The target is a MaoC family dehydratase from Pelagibacterium, or possibly one domain of it, with the sequence MIDAPIPLLSVETPQSLAVHAGTSLGQSRWVAIDQSMINGFAALSGDNHWIHVDIDRAAQEMPGGKTIAHGLLLLSLIPGLLQEIYRIERRGMGLNYGYDRVRFISQVPVGSRVRLDLALIAAETHQLGTRILTDATLELEGSDKPALIARNIVLVKDPEK

The starting design is a 63-residue minibinder with the sequence SEDTPEDKAEKAYFKGLKAYRAEFQKFMEKYGKYLDDPEVKVELNKFRQQDAKLRAMRDALLQ

Predicted structure:
């Protein structure tokens, strides 16, 4: 039986998230990483290393016979997948403010599924709004080790007035 | 040797994290609408304590 996802967490304001500090905010849906996605990122980024884009060579030379996703492609998924985990009802503009740490843990072969898990560290007052710190884990389906872990920082303007 | 102390710590962290996530998901599915209830808050605080332990392990891996 496939586990049901944790429902989308909805809070009123950016500071309202603070009550969830020290626990999970939930997980995104699973996302399949296909070759078209990898090729698109390779073209966009200029990182066309054969391990990502050369299917025939990967079949012969990669340990699992498959191309692998760029670590940075996988990291780039966080801002989009985050929107499936929590929503802030009253807020201004949000920015992906950065990361404190990123560690790429497992190679992700084409055809794999990944999903984002966020645990809230803090939602702190910032001069420009609220700074939301999370420990992000990009889970790899069927593996005890994730694709990556990171400490993600989002800056969200507080609602007007 | 087969695993370094760092490899063993990493495996323990991810295994613990996976187990924690499964249990917290069950808790939230059942009690997520009742987080203001004092008895539910007691259980929530136990999860916060486990999160703190896991976060310390994660921080150590990232040194």
């Amino acid at each position: 039986m496939i586990d049901a996802p944790i429902p989308l967490l909805s809070v009123e304001t950016p500071q309202s998230l603070a009550v969830h500090a020290g626990t999970s905010l939930g997980q995104s849906r699973w996302v399949a990483i296909d070759q078209s996605m990898i090729n698109g990122f390779a073209a966009l980024s200029g990182d066309n290393h054969w391990i990502h884009v050369d299917i025939d060579r990967a079949a012969q030379e990669m340990p699992g016979g498959k191309t692998i996703a760029h670590g940075l492609l996988l990291l780039s998924l966080i801002p989009g997948l985050l929107q499936e985990i929590y929503r802030i009802e009253r807020r201004g503009m949000g920015l992906n403010y950065g990361y404190d740490r990123v560690r790429f843990i497992s190679q992700v072969p084409v055809g794999s599924r990944v999903r984002l898990d966020l645990a809230l560290i803090a939602a702190e007052t910032h001069q420009l709004g609220t700074r939301i710190l999370t420990d992000a884990t990009l889970e790899l389906e069927g593996s005890d080790k994730p694709a990556l872990i990171a400490r993600n920082i989002v800056l969200v303007k507080d609602p007007e007035k | 040797s087969e695993d370094t102390p760092e490899d063993k710590a990493e495996k323990a962290y991810f295994k613990g994290l996976k187990a924690y996530r499964a249990e917290f998901q069950k808790f939230m599915e059942k009690y997520g609408k009742y987080l203001d209830d004092p008895e539910v808050k007691v259980e929530l605080n136990k999860f916060r304590q486990q999160d703190a332990k896991l976060r310390a392990m994660r921080d150590a891996l990232l040194q």

The binder lays two helices across a site made largely of strands and loops. Helix 1 reaches from the target's D144–P146 loop past D117 to S24 and I6. Helix 2 runs from the target's V19–G22 stretch, across D135 and I149, to R101 and R103. All structures and effects described here come from computational prediction and assessment of the interface, not from experiment.

The first mutant carries L44K, at a helix 2 leucine that only grazes target T23. The predicted effect is neutral, and the starting design remains the working design. The lysine brushes target V19, H20 and T23, and the position seems too peripheral for its charge to matter.

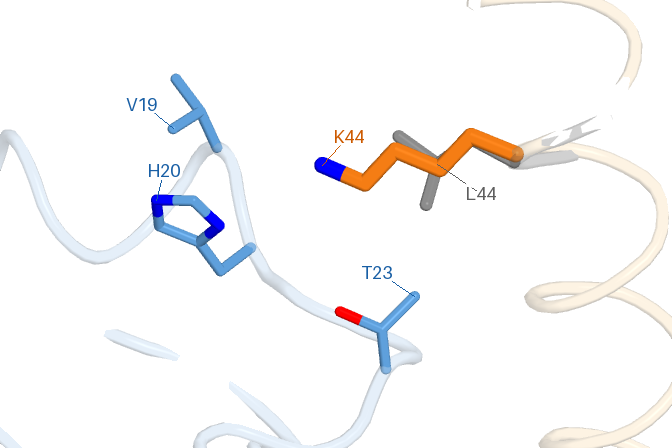
L44K beside target V19, H20 and T23, with the old side chain gray, the new one orange and target residues blue. Here and below, any dashes link polar atoms that lie close in one sampled model; the text follows the consensus of the predictions, so the two can differ.

F14I/Y20N/R21S/R48I alters both helices. Binder F14 packs against target I105, K145, P146 and I149, while Y20 skims target G22–S24. Binder R21 pairs with target D117 and hydrogen-bonds to S24, and R48 hydrogen-bonds to the target's V19 backbone. This mutant is a far poorer predicted binder, with no reliable placement on the target. Every side chain shrinks, but the loss cannot be assigned to any one.

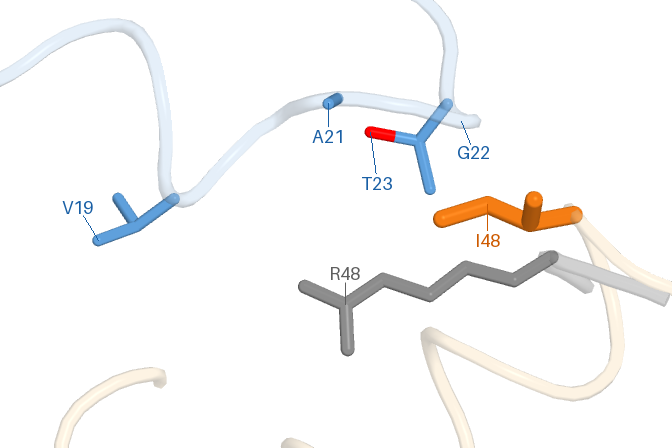
R48I, overlaid on the working design's pose, near target V19, A21, G22 and T23.

Y20F removes only the hydroxyl from the tyrosine that skims target G22–S24. The predicted effect is negative, and the binding mode becomes uncertain. The hydroxyl may suit this polar edge, though such faint contacts do not explain the result.

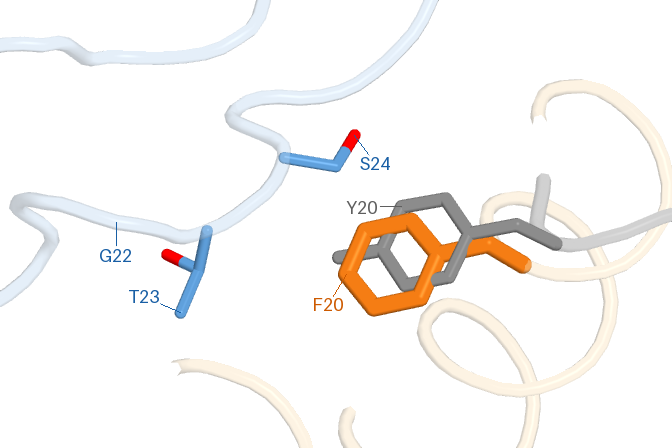
Y20F with target G22, T23 and S24.

R48T replaces the arginine that lies against target G22 and bonds to the V19 backbone. The result is a poorer predicted binder without a dependable pose. Threonine is probably too short to offer that backbone a hydrogen bond.

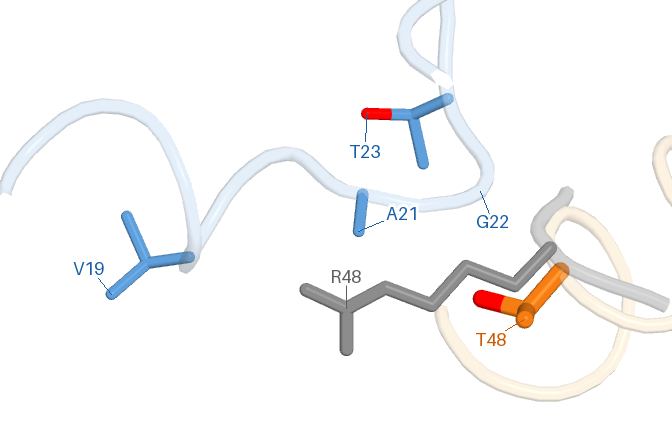
R48T with target V19, A21, G22 and T23.

In F14L, leucine takes the place of the ring resting on target I105, K145, P146 and I149. The predicted effect is strongly negative, and the model cannot settle on a complex. Hydrophobic character alone is evidently insufficient here, and leucine's shape may fit poorly in this design.

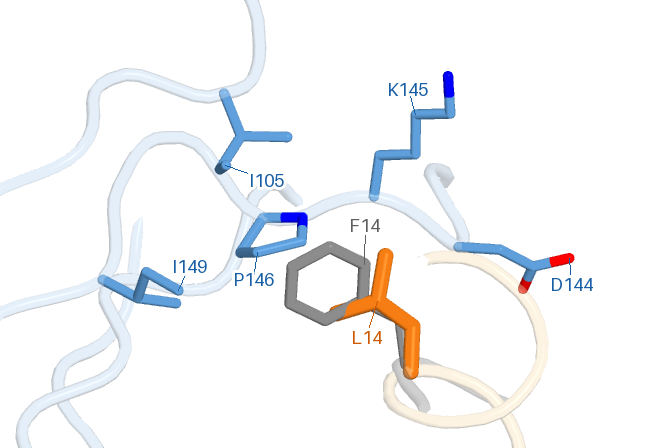
F14L among target I105, D144, K145, P146 and I149.

F14L/R21W/F24Y/R58K combines that substitution with changes to R21, the partner of target D117, to F24, which packs on target T23 and S24, and to R58. This last arginine forms a salt bridge with target D135, packs on I149, and hydrogen-bonds to T137 and the backbone of A136 and A150. The mutant is a much poorer predicted binder and has no credible pose. F14L could suffice to explain this, so little is learned about the others.

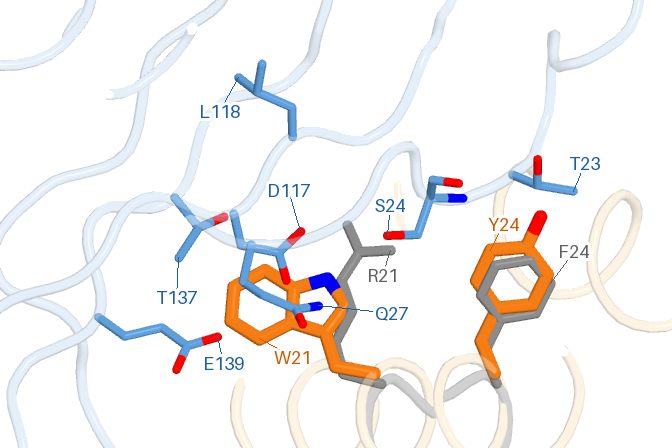
R21W and F24Y, overlaid on the working design's pose, with target T23, S24, Q27, D117, L118, T137 and E139.

R58K alone keeps the positive charge facing target D135 while changing the group that bonds to T137 and the nearby backbone. Its predicted effect is strongly negative, again leaving the binder's placement unresolved. Arginine's flat guanidinium can donate hydrogen bonds in several directions, an arrangement that lysine's amine probably cannot reproduce.

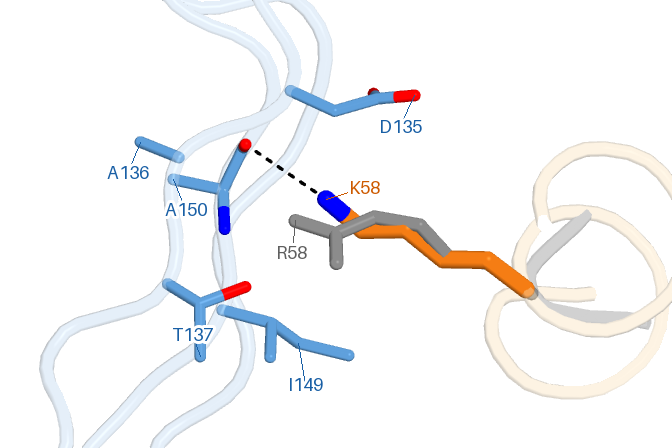
R58K with target D135, A136, T137, I149 and A150.

Q63H changes the binder's terminal residue, which lies just within reach of target R101. Predicted binding is essentially unchanged, and the substitution is not kept. Histidine lightly touches target R101 and R103, and binder K18 gains a hydrogen bond to the target's S143 backbone, neither with evident benefit.

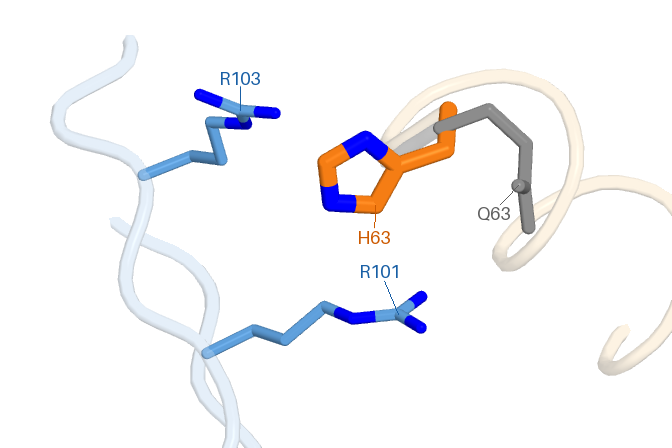
Q63H beside target R101 and R103.

F14K/E29F/L44Y/R58K alters the ring on target P146 and the arginine at target D135, along with E29, which has no lasting contact, and L44, which grazes target T23. The predicted effect is heavily negative, and no trustworthy complex emerges. R58K is already very costly alone, and a lysine facing target K145 may add repulsion.

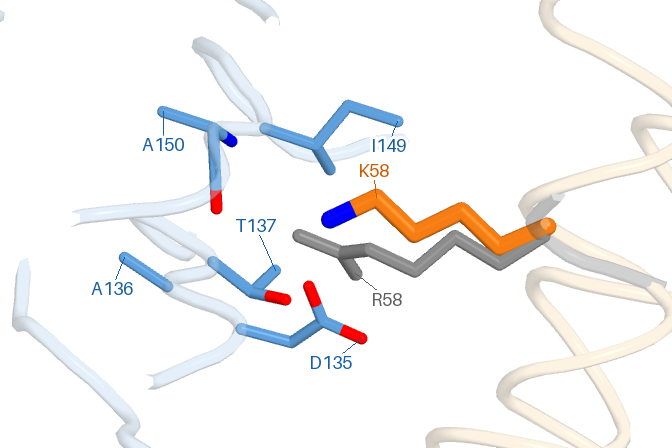
R58K, overlaid on the working design's pose, with target D135, A136, T137, I149 and A150.

R48F/L61F/L62S/Q63K changes the arginine bonded to target V19 and the binder's tail. There, the L61 backbone bonds to target R103, L62 bonds through its backbone to R101 and packs on R101, R103 and I149, and Q63 brushes R101. This is a far poorer predicted binder, with an undetermined pose. Losing the R48 hydrogen bond and the L62 packing could both contribute.

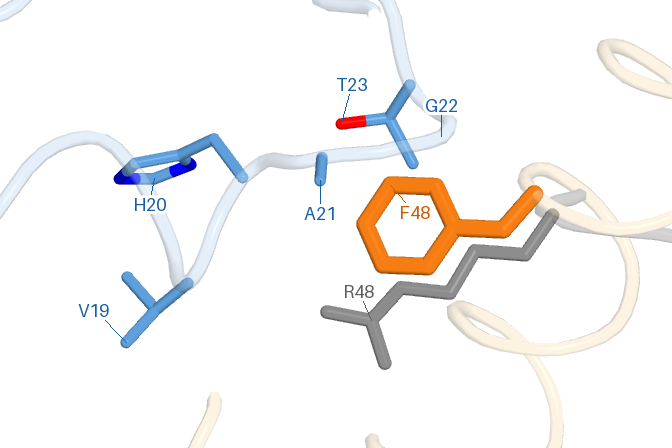
R48F, overlaid on the working design's pose, with target V19–T23.

L62F enlarges the leucine that packs on target R101, R103 and I149. The predicted effect is positive, and this mutant becomes the working design. Phenylalanine keeps those packing partners, though not the backbone bond to R101, and binder D59 gains a salt bridge with target R101. A broad ring probably covers the isoleucine and the long arginine side chains more fully.

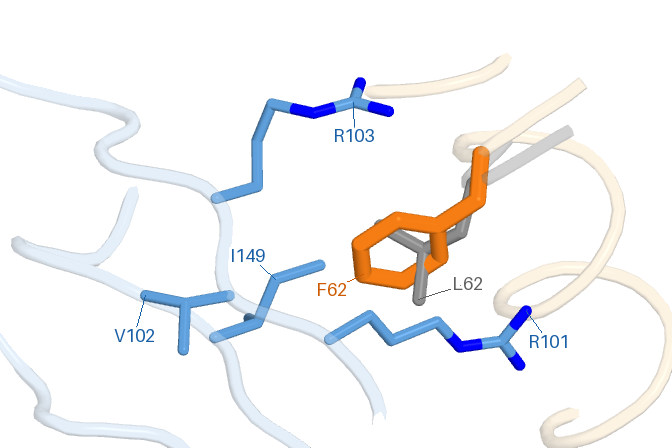
L62F with target R101, V102, R103 and I149.

E29R reverses the charge at a helix 1 position with no persistent target contact. It yields a better predicted binder and is carried forward. The arginine hydrogen-bonds to the target's A4 backbone, likely extending the interface with a donor that glutamate lacks. The tail also shifts: binder F62 trades packing on target R101 for I105, and the backbones of F62 and Q63 take over from L61 in bonding to target R103.

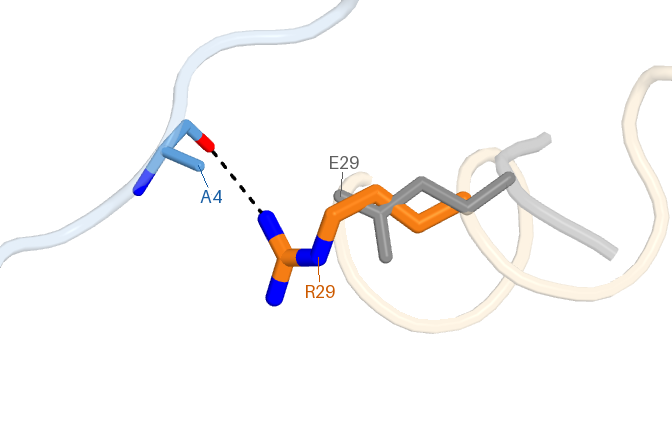
E29R with target A4.

E10Q/K18R/R21M/M28R reworks helix 1. In the working design, E10 barely reaches target K145, K18 pairs with target D144 and bonds to the S143 backbone, R21 forms salt bridges with target D117 and E139, and M28 has no stable contact. The predicted effect is positive, and all four substitutions enter the working design. Binder Q10 hydrogen-bonds to target K145, R18 and R28 bond to the backbone of target D144 and L25 respectively, and M21 packs on target D117. Elsewhere, binder D7 pairs with target K145 and R48 reaches the A21 backbone, while F14 loses target I105. The new bonds may outweigh the lost salt bridges, but no substitution can be credited separately.

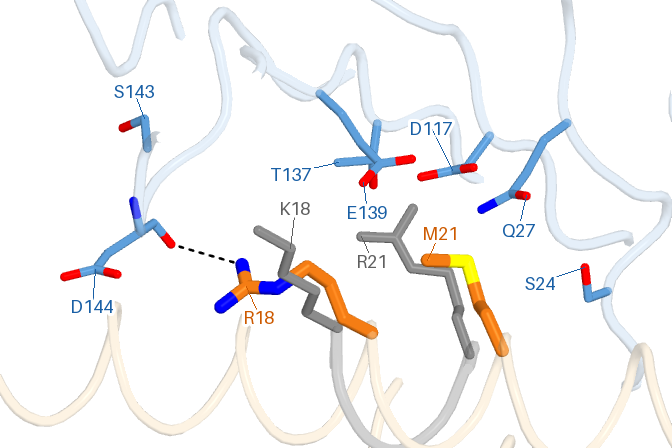
R21M and K18R with target S24, Q27, D117, T137, E139, S143 and D144.

R48F, now on its own, replaces an arginine bonded to the backbone of target V19 and A21. The mutant is a poorer predicted binder. The ring packs on target G22 and T23 but cannot donate hydrogen bonds. Taken with R48T, this suggests that the position needs both length and a donor.

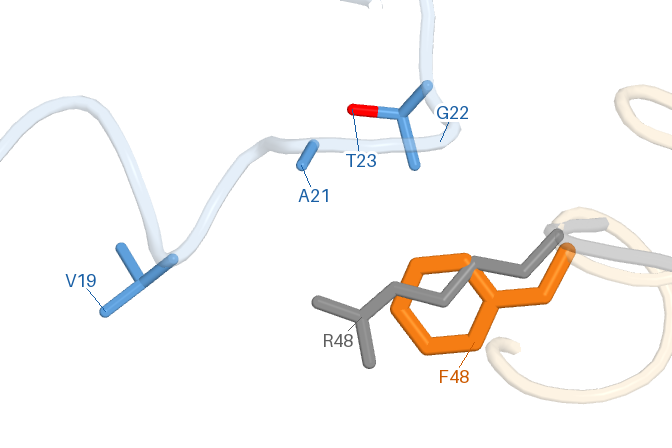
R48F with target V19, A21, G22 and T23.

Q10Y/A22D/F24Y/R58M changes the glutamine bonded to target K145, an alanine without steady contacts, the ring on target T23 and S24, and the arginine at target D135. Here the predicted effect is negative. Binder Y10 hydrogen-bonds to target R103 and Y24 to the target's S24 backbone, while D22 remains unengaged. M58 still packs on target D135 and I149 but gives up the salt bridge and hydrogen bonds. That loss is a plausible cause, although it is not isolated.

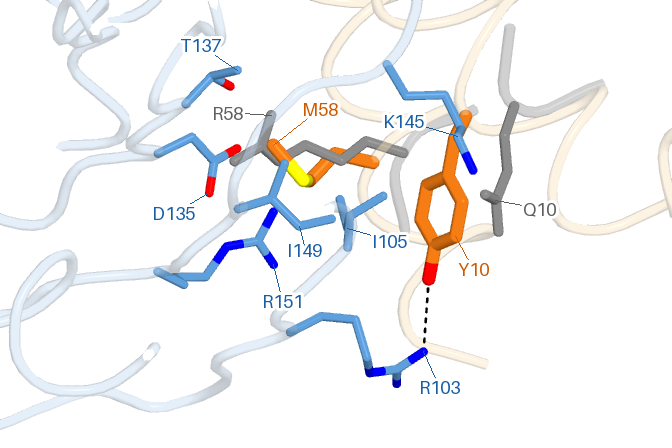
R58M and Q10Y with target R103, I105, D135, T137, K145, I149 and R151.

F14V shrinks the ring that now rests on target K145, P146 and I149. The result is a better predicted binder, which becomes the working design. Valine packs on target D144, K145 and P146, while binder Y13 gains a hydrogen bond to target T137, and Q10 trades its bond to target K145 for packing on I105 and K145. Binder R18 and M21 lose their contacts with target D144 and D117. A compact side chain may let the helix reseat against the loop. F14L was tested before helix 1 was reworked, so the contrast could reflect either shape or background.

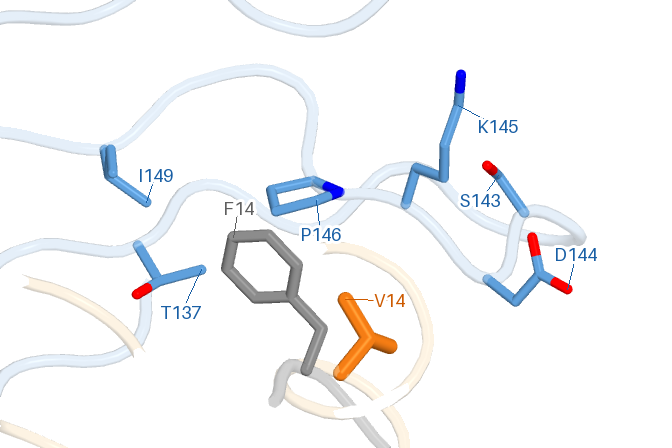
F14V with target T137, S143, D144, K145, P146 and I149.

F24Y/Q25L/R48I/D51V alters F24 on target T23 and S24, Q25 on target I6, R48 at the target's V19 and A21 backbone, and D51 on target G22 and T23. The predicted effect is negative. Binder Y24 adds a hydrogen bond to target T23, L25 moves to target Q27, and V51 keeps the aspartate's packing partners. I48 merely packs on target T23, and its missing backbone bonds fit the earlier results at this position, though the other substitutions may contribute.

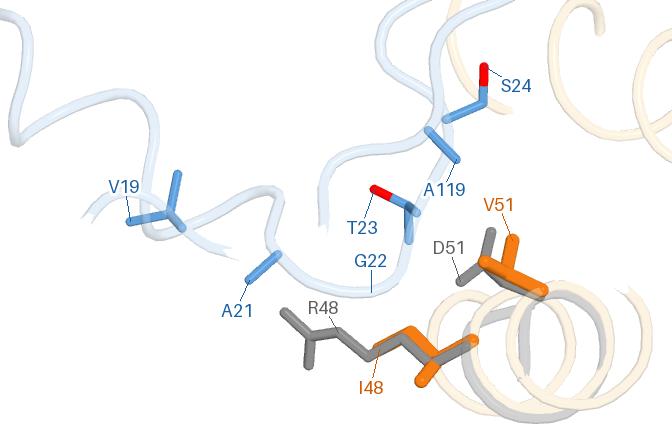
D51V and R48I with target V19, A21, G22, T23, S24 and A119.

Q10N shortens the amide side chain lying on target I105 and K145. The predicted effect is negligible, and glutamine stays. Asparagine keeps both partners and adds target P146, while binder K11 loses its packing on target K145. Either amide appears to serve.

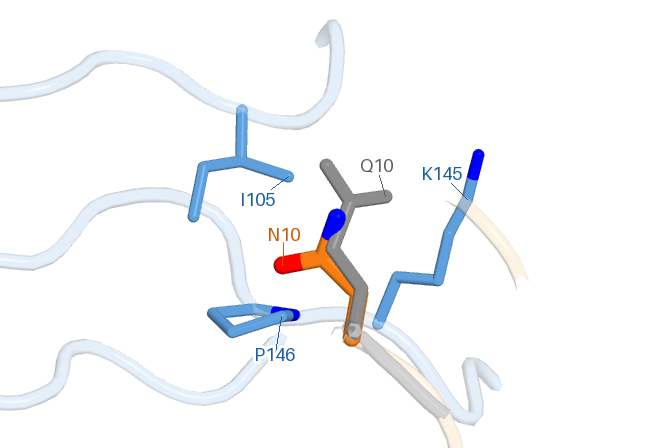
Q10N with target I105, K145 and P146.

Q10K/R29E/R55Q/R58M changes the same glutamine and three arginines. R29 bonds to the backbone of target A4 and P5, R55 packs on target I121 and bonds to the L120 backbone, and both R55 and R58 form salt bridges with target D135. This mutant is a far poorer predicted binder, lacking any convincing pose. It undoes the favorable E29R, leaves target D135 without those partners and places a lysine near target K145, any of which may contribute.

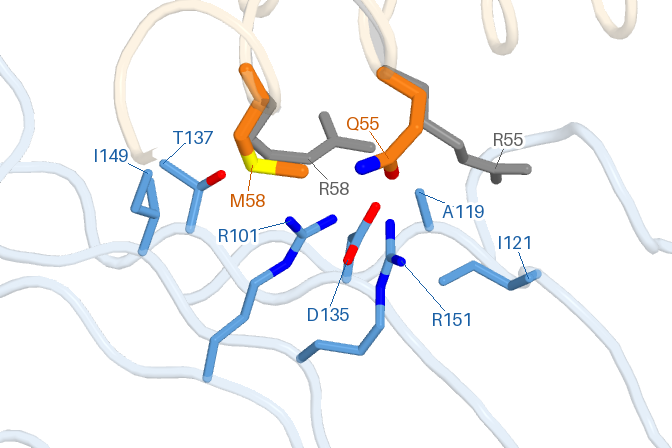
R55Q and R58M, overlaid on the working design's pose, with target R101, A119, I121, D135, T137, I149 and R151.

The best design overall is therefore E10Q/F14V/K18R/R21M/M28R/E29R/L62F, a far better predicted binder than the start, with a confidently modelled interface. Its sequence is SEDTPEDKAQKAYVKGLRAYMAEFQKFRRKYGKYLDDPEVKVELNKFRQQDAKLRAMRDALFQ

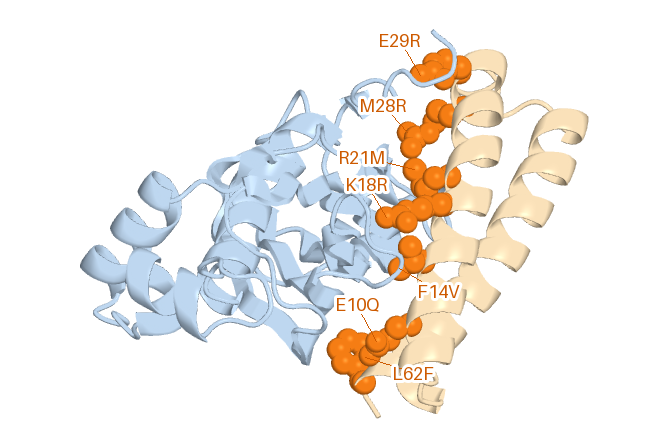
The whole final complex, with the target pale blue, the binder pale orange and side chains that differ from the start as orange spheres.

Against this target, the predictions favor arginines that reach exposed backbone and acidic side chains. Binder R48 bonds to target V19 and A21, R29 to target A4 and P5, and R58 pairs with target D135 alongside R55. R28, at the backbone of target S24 and L25, and R18, at target E139 and S143, fit this pattern, although neither was tested alone. Packing is best served by phenylalanine at binder position 62, against target R101–R103 and I149, and, in the reworked helix 1, by valine at 14 against the target's D144–P146 loop. Tyrosine is preferred at 20, where it finally bonds to the target's S24 backbone, with binder M21 and F24 packing nearby. Position 10 accepts either amide, and positions 44 and 63 tolerate the single substitutions tried. The predictions disfavor short or nonpolar residues at 48, lysine at 58, loss of the hydroxyl at 20 and, at least in the starting design, leucine at 14.